Interviewer: A phenylalanine juts from a helix amid acidic residues on our target, a bacterial enoyl-CoA hydratase/isomerase family protein. The target sequence is: MSDDAVIISRKRDIATLRLNRPAKYNALNQDLLDRLHGAAAELAFDDDVRAVVLTGEGKAFCAGGDLKEINEDEPDQPGRAFWRLAGRFHEAVKELRAMAKPTIAAINGPAAGGGFSLALACDLRVMSDAAFLKIGYIANGLSIDGGGSFSLPRLVGMGRAMEIAFLDEKISAERALEIGLVNRVASADELDNVAHELANRLAEMPTGALGRAKRLFNASFQNTLERQLELEREAIAEAGNSDEGREGMNAFLEKREPQYR

The binder is a nanobody, numbered sequentially, that starts as: EVKLVESGGGLVQPGGSLRLSCAASGRTFRISATGWYRQTPGKQRDLVAGITRTGGTFYGDSVKGRFTISRDNTKNTVYLQMNSLKPEDTAVYYCAAISFEGDYLSYIIYWGQGTQVTVSS

Backbone model:
Amino acid sequence: MSDDAVIISRKRDIATLRLNRPAKYNALNQDLLDRLHGAAAELAFDDDVRAVVLTGEGKAFCAGGDLKEINEDEPDQPGRAFWRLAGRFHEAVKELRAMAKPTIAAINGPAAGGGFSLALACDLRVMSDAAFLKIGYIANGLSIDGGGSFSLPRLVGMGRAMEIAFLDEKISAERALEIGLVNRVASADELDNVAHELANRLAEMPTGALGRAKRLFNASFQNTLERQLELEREAIAEAGNSDEGREGMNAFLEKREPQYR
Amino acid sequence: EVKLVESGGGLVQPGGSLRLSCAASGRTFRISATGWYRQTPGKQRDLVAGITRTGGTFYGDSVKGRFTISRDNTKNTVYLQMNSLKPEDTAVYYCAAISFEGDYLSYIIYWGQGTQVTVSS
């Protein structure tokens, strides 16, 4: 059994990224974040991997930043410790968010603070009915990081994002589904099956096309319509010349099922 | 834009060692991770090793314990130290870099031209 803070396992062309500090509720420290970035980069490079599932070992998904290690690092200047830790966190977030293959958070238990933000960095979310989400930052006098201030309003709208951040209430799986924070809810016993079934469905899809859609949606809130239309024009032209685009068009014209996997 | 140039390939006897170099130029501050791949004729490329901006490393199963990846930030160069080489390690080795272009909207993998490693008696 590996003691590494992040474990990669593979089953065919689906990889699972597992946070592995269960005794610490998968709290984000420098070692975990460096390993998470390394694991995400490894999977980004791995052409045999078509979909990635991110989950936590043990009772929690991720409890957020490891405040004990931050305090021990720079007890007189904790801002320096936060600066360095957030920088490493954001390297991992950027890798996950930009990866040209779908990522699914399987939220197996509580996801709080940076753990909440990390779940939002994935493309899709399946949440255990026994789990909850909690923003946590402002109630502790801290500030949202991990991409949470980017992702949250884009998922639930600005008004709900302010409410969630300011009031710091636990968000149940049922509520998270209702407001668009998560895509699926599963019982705790079925979470892994539901997440992997979704990953298998995505693995049947053309990964290049999924990656283009991911990039276009991520860009859309920051662009004018005119700029977005130019990005779409470039993306569809590239898709048309790709092996996937040729297979998709041929399969349609031949009235058969396309094969991308 | 980022440009990658590999060097250090060649012919070596089984059990020998080689060190590959991947020198990066251009907008190297945008590189989040650099990796090595290898490809044998008729096969898909295999990930050999990689190193992140923050120093995290990862290795393919067939090379763990024999290969070591490292980085010299002052020279913008990533090294692959290959020890205990086997005939099965014979391949073209490619350097690759993940680069974030613009405001994280583009994610590009740049590739070098490759360097041949041949392990033969």

How do they meet?

Designer: Every structure and outcome here is computed, and none is measured. That phenylalanine, target F45, is ringed by binder Y37, L47, F58, A96, I98 and I109. CDR2 lies by target D34, H37 and E91, while CDR3 covers K94, E95 and A98.

Interviewer: Claim: T52L/R53N is predicted to bind better than the start. Agree or disagree?

Designer: Disagree; it's predicted to bind worse. In CDR2, L52 keeps target H37 and adds G38, but N53 gives up the salt bridge to target E91. Binder A96 and I109 also leave F45. This step can't separate the swaps, and neither stays.

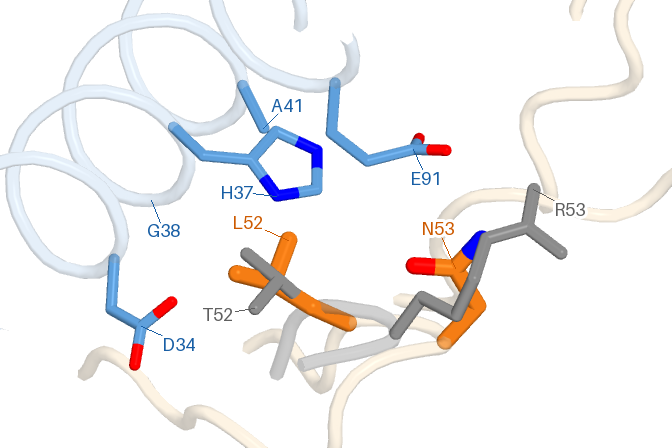
T52L/R53N near target D34, H37, G38 and E91, with old side chains gray, new ones orange and target residues blue. Throughout, dashed lines are the polar contacts of just the one model drawn; the text follows the consensus of the predictions, so the two can differ.

Interviewer: True or false: G35D/F100W/Y104K/L105Y makes a weaker predicted binder.

Designer: True, far weaker, so we keep the start. Binder F100 had rested on target K94, E95 and A98, but the variant can't be placed reliably. D35 may put a charge beside the nonpolar ring of target F45, though any of these swaps could be responsible.

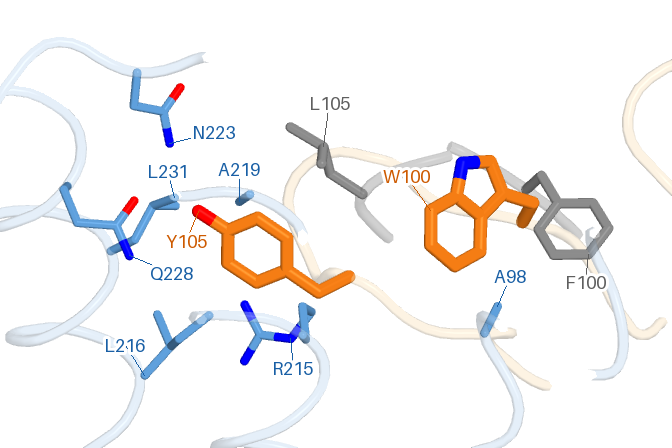
F100W and L105Y laid onto the earlier pose, near target A98, R215, A219 and L231.

Interviewer: True or false: Y107G is predicted to bind less tightly than the running best.

Designer: False; predicted binding is roughly equal. This CDR3 tyrosine lay against target A98 and M99. Glycine instead makes a backbone hydrogen bond with A98, and binder L105 settles there too, while binder Y37 loses its hydrogen bond to F45. Gains seem to offset losses, and Y107 stays.

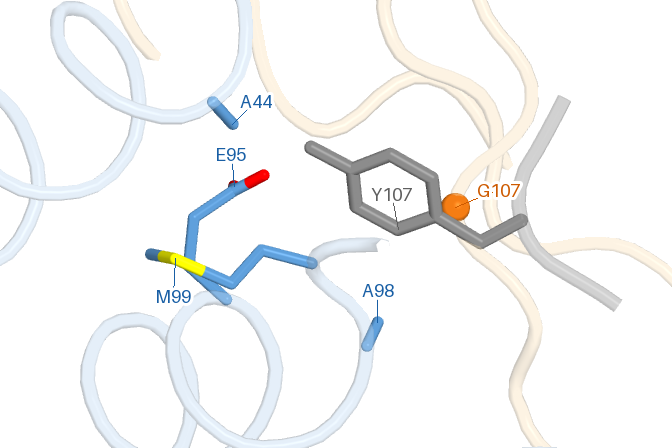
Y107G beside target A44, E95, A98 and M99.

Interviewer: Would A33V/I98F hurt the predicted grip?

Designer: Yes, it's expected to weaken binding. V33 in CDR1 gains contact with target F45, but F98 in CDR3 loses target E95, and binder Y37 and A96 stop packing on F45. The extra bulk may crowd the pocket around that ring. Both swaps are dropped.

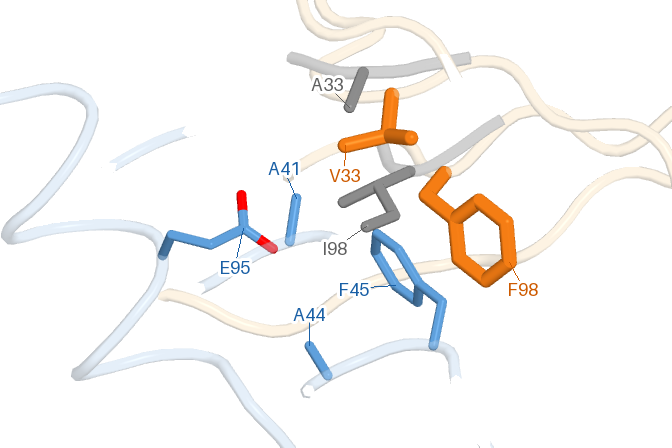
A33V/I98F near target A41, A44, F45 and E95.

Interviewer: Claim: T52Y/F58K improves predicted binding. Agree or disagree?

Designer: Disagree; it comes out far worse, with no dependable placement, and is discarded. Binder F58 had spanned target G38, A41, E42 and F45, and T52 touched H37. Lysine probably replaces that flat ring poorly, though the bulky Y52 could also be at fault.

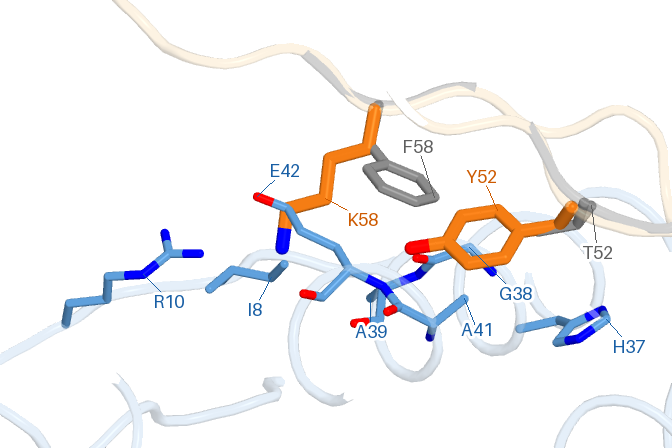
T52Y/F58K laid onto the earlier pose, near target H37, G38, A41 and E42.

Interviewer: True or false: G56T/Y104F weakens modelled binding.

Designer: False, it's predicted to become stronger. Neither old residue had a steady contact. Now T56 in CDR2 sits against target D34 and hydrogen-bonds to its backbone, while F104 in CDR3 leans on target K94. Either could supply the gain, and both enter the running best.

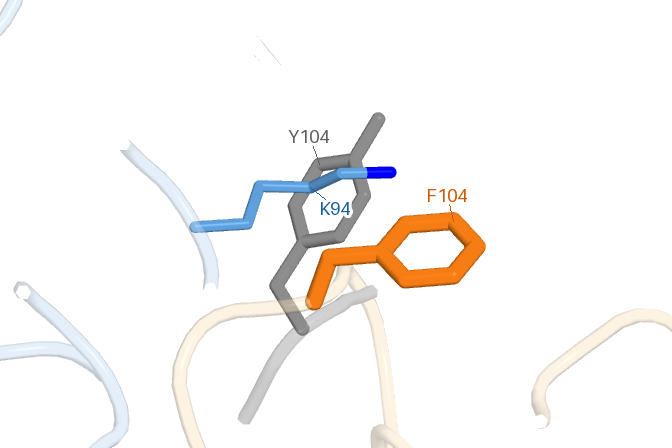
Y104F beside target K94.

Interviewer: True or false: A33S is expected to bind less tightly than that design.

Designer: True, less tightly in the prediction, so A33 stays. Both side chains only graze target A41 and F45, so local contacts don't explain it. The cost may be indirect: binder A96 leaves target F45, I98 leaves E95, and L105 loses a backbone hydrogen bond to N218.

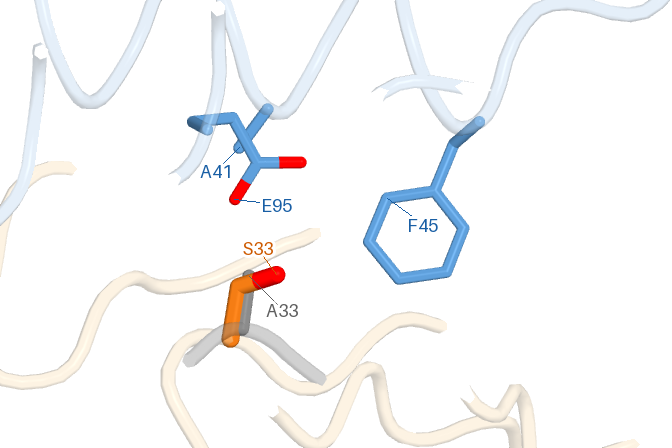
A33S near target A41, F45 and E95.

Interviewer: Would G35D/T52N/F100V/L105M hurt the modelled grip?

Designer: Yes, severely, and no trustworthy pose emerges. In the running best, which stands, F100 covers target K94, E95 and A98, and L105 lies on F150 and N218. Both variants carrying G35D lose their pose, which casts suspicion on it, but both also alter positions 100 and 105.

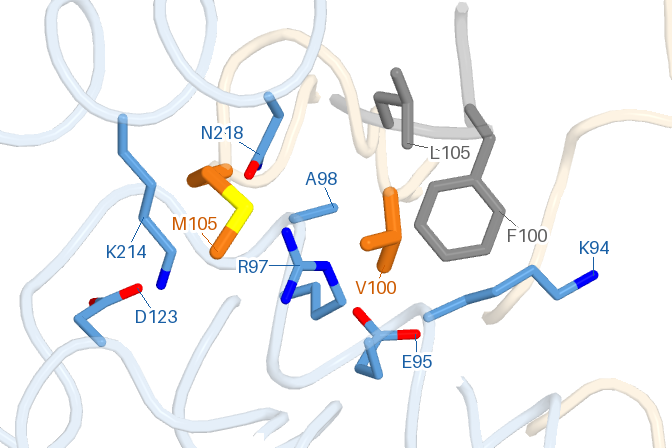
F100V and L105M laid onto the earlier pose, near target K94, E95, A98 and N218.

Interviewer: True or false: S32G/G35P/F104Y/L105F gives a weaker predicted binder.

Designer: True, much weaker. G32 lacks the hydroxyl that bonded to target E95, and F105 abandons target F150 and N218. P35 does reach target F45, and Y104 moves from K94 to L231, but these contacts apparently don't compensate. Nothing carries forward.

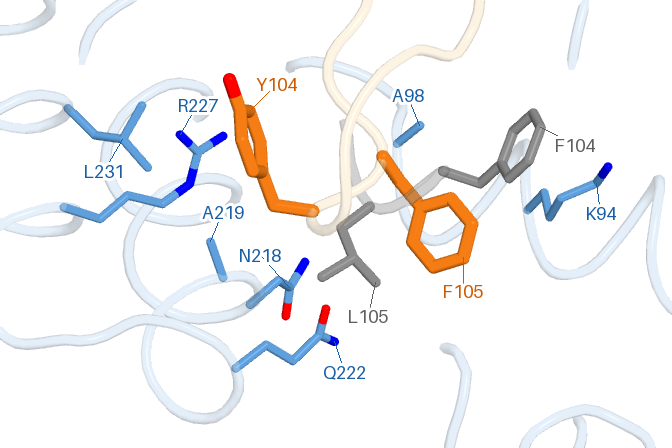
F104Y and L105F near target K94, A98, N218 and L231.

Interviewer: Claim: T34F/F104A/L105Y/S106K is a better predicted binder. Agree or disagree?

Designer: Disagree; it's far worse, too uncertain in position to read contacts from, and we drop it. Binder residues 104 to 106 had touched target K94, F150, N218 and R215. A104 removes a ring, and K106 could be repelled by target R215, but neither idea is tested alone.

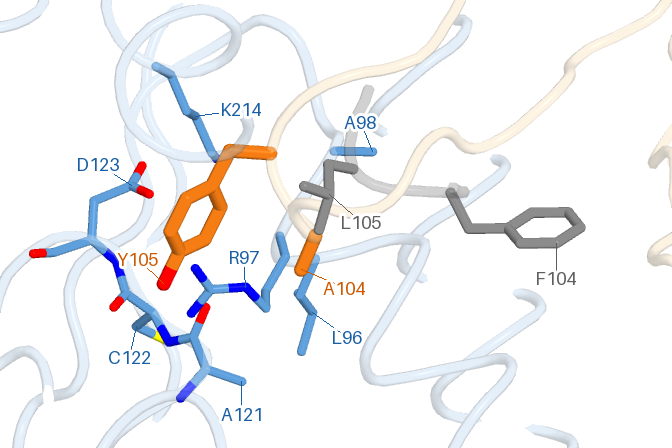
F104A and L105Y laid onto the earlier pose, near target R97, A98, D123 and K214.

Interviewer: True or false: R53N alone weakens predicted binding.

Designer: False, predicted binding strengthens, and this becomes the running best. Binder R53 made a salt bridge with target E91 but sat near the positive K94. Neutral N53 hydrogen-bonds to E91, plausibly avoiding that repulsion, and binder A33 now meets F45. This points to L52 as the trouble in the first step, although the background differed.

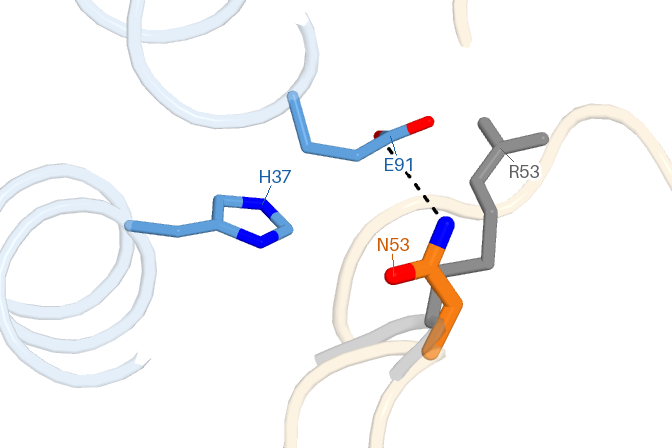
R53N beside target H37 and E91.

Interviewer: True or false: I98R/F100Y/L105Q/Y107F is modelled to bind less tightly.

Designer: False; it's modelled to bind more tightly, and all these CDR3 swaps are kept. R98 still lies along target F45, adds A44 and forms a salt bridge with E95, suiting arginine's nonpolar stem and charged tip. Q105 rests on target F150 and N218 and hydrogen-bonds to Q222. Y100 retains only target K94, while F107 covers K94, E95 and A98. Binder N53 loses its bond to E91. No single swap can take the credit.

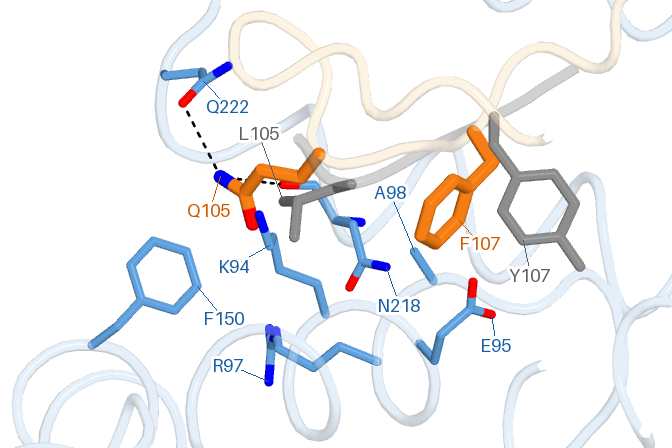
L105Q and Y107F near target K94, E95, A98, F150, N218 and Q222.

Interviewer: Would T56I/Q105L hurt the predicted grip?

Designer: Yes, greatly, so both are rejected. I56 touches target D34 and G38, and L105 keeps F150 and N218, but the hydrogen bonds to the D34 backbone and Q222 vanish. Binder R98 also leaves target A44. Packing alone seems a poor substitute. Earlier running bests carried L105, so I56 may matter more.

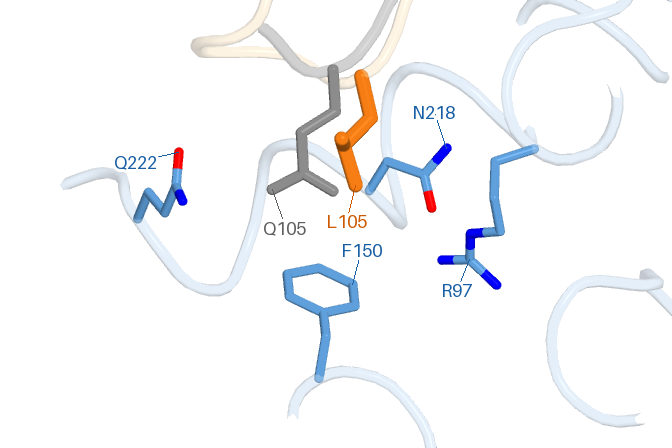
Q105L near target R97, F150, N218 and Q222.

Interviewer: Claim: T56H/G102T/F104L/Q105R is expected to beat the running best. Agree or disagree?

Designer: Disagree; predicted binding is far worse, and the running best holds. R105 keeps a hydrogen bond to target Q222 and adds one to the N218 backbone, while T102 changes little. However, H56 loses the bond to target D34, and L104 only skims R227 and L231, where F104 now rests. As in the previous step, losing T56 is a plausible cause.

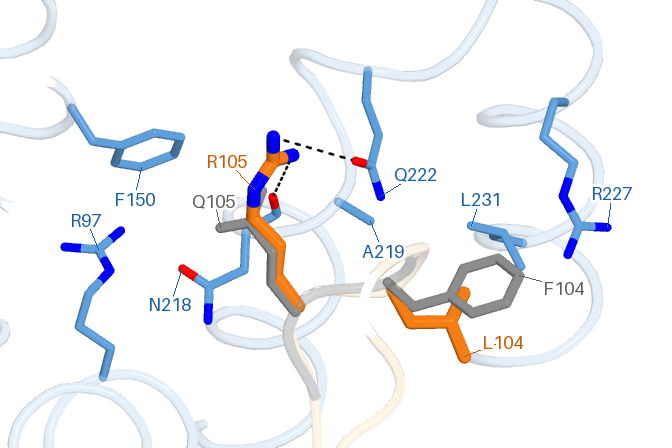
F104L and Q105R near target F150, N218, Q222, R227 and L231.

Interviewer: True or false: S32T/A33Y/T34Y/D103Q makes a weaker predicted binder.

Designer: True, far weaker, and it isn't kept. T32 loses the hydrogen bond to target E95. Y33 presses on target A41 and F45, while binder Y37 loses its bond to the F45 backbone and L47 leaves the ring, again suggesting crowding. A new backbone bond from Q103 to target Q222 doesn't rescue it.

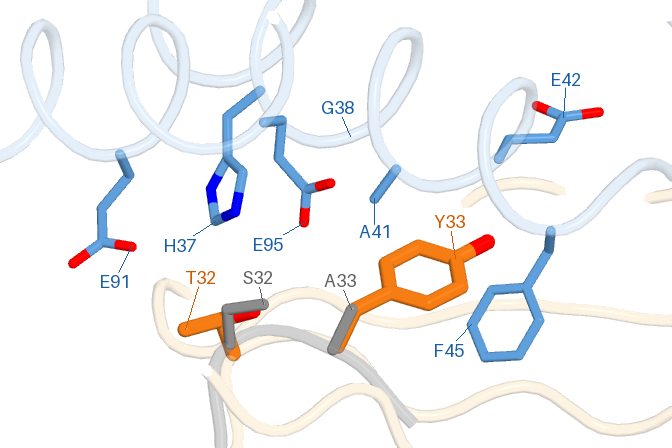
S32T and A33Y near target H37, A41, F45, E91 and E95.

Interviewer: Which design comes out best overall?

Designer: The one carrying R53N/G56T/I98R/F100Y/Y104F/L105Q/Y107F. It's predicted to bind far better than the start, with a confidently modelled interface. Its sequence is: EVKLVESGGGLVQPGGSLRLSCAASGRTFRISATGWYRQTPGKQRDLVAGITNTGTTFYGDSVKGRFTISRDNTKNTVYLQMNSLKPEDTAVYYCAARSYEGDFQSFIIYWGQGTQVTVSS

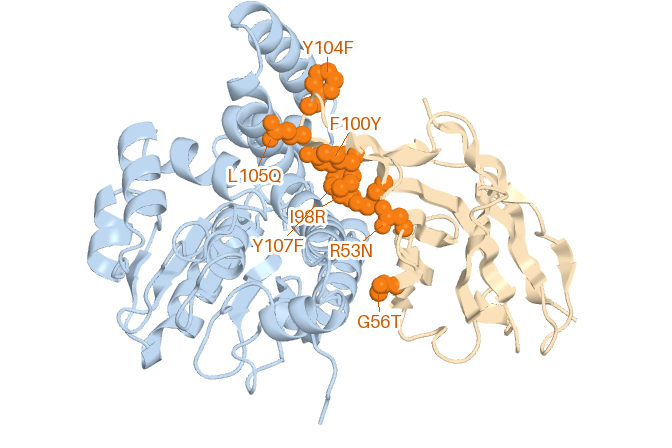
The whole final complex, with the target pale blue, the binder pale orange and side chains that differ from the start as orange spheres.

Interviewer: So what does this target want from a binder?

Designer: The predictions favor a snug pocket for target F45, built from a small A33, aromatic Y37 and F58, nonpolar L47 and the stem of R98. Around it they favor polar partners: binder S32 and R98 for target E95, T56 for the D34 backbone, and Q105 for Q222. Neutral asparagine is preferred to arginine at binder position 53. In CDR3, rings at 100 and 107 cover the target helix from K94 to A98, and another at 104 meets R227 and L231.

They disfavor serine at binder position 33, extra bulk around the pocket, aspartate at 35, lysine at 58, and giving up the hydrogen bond at 56. Most of these preferences come from grouped swaps, so they are less certain than those for A33 and N53, which rest on single changes.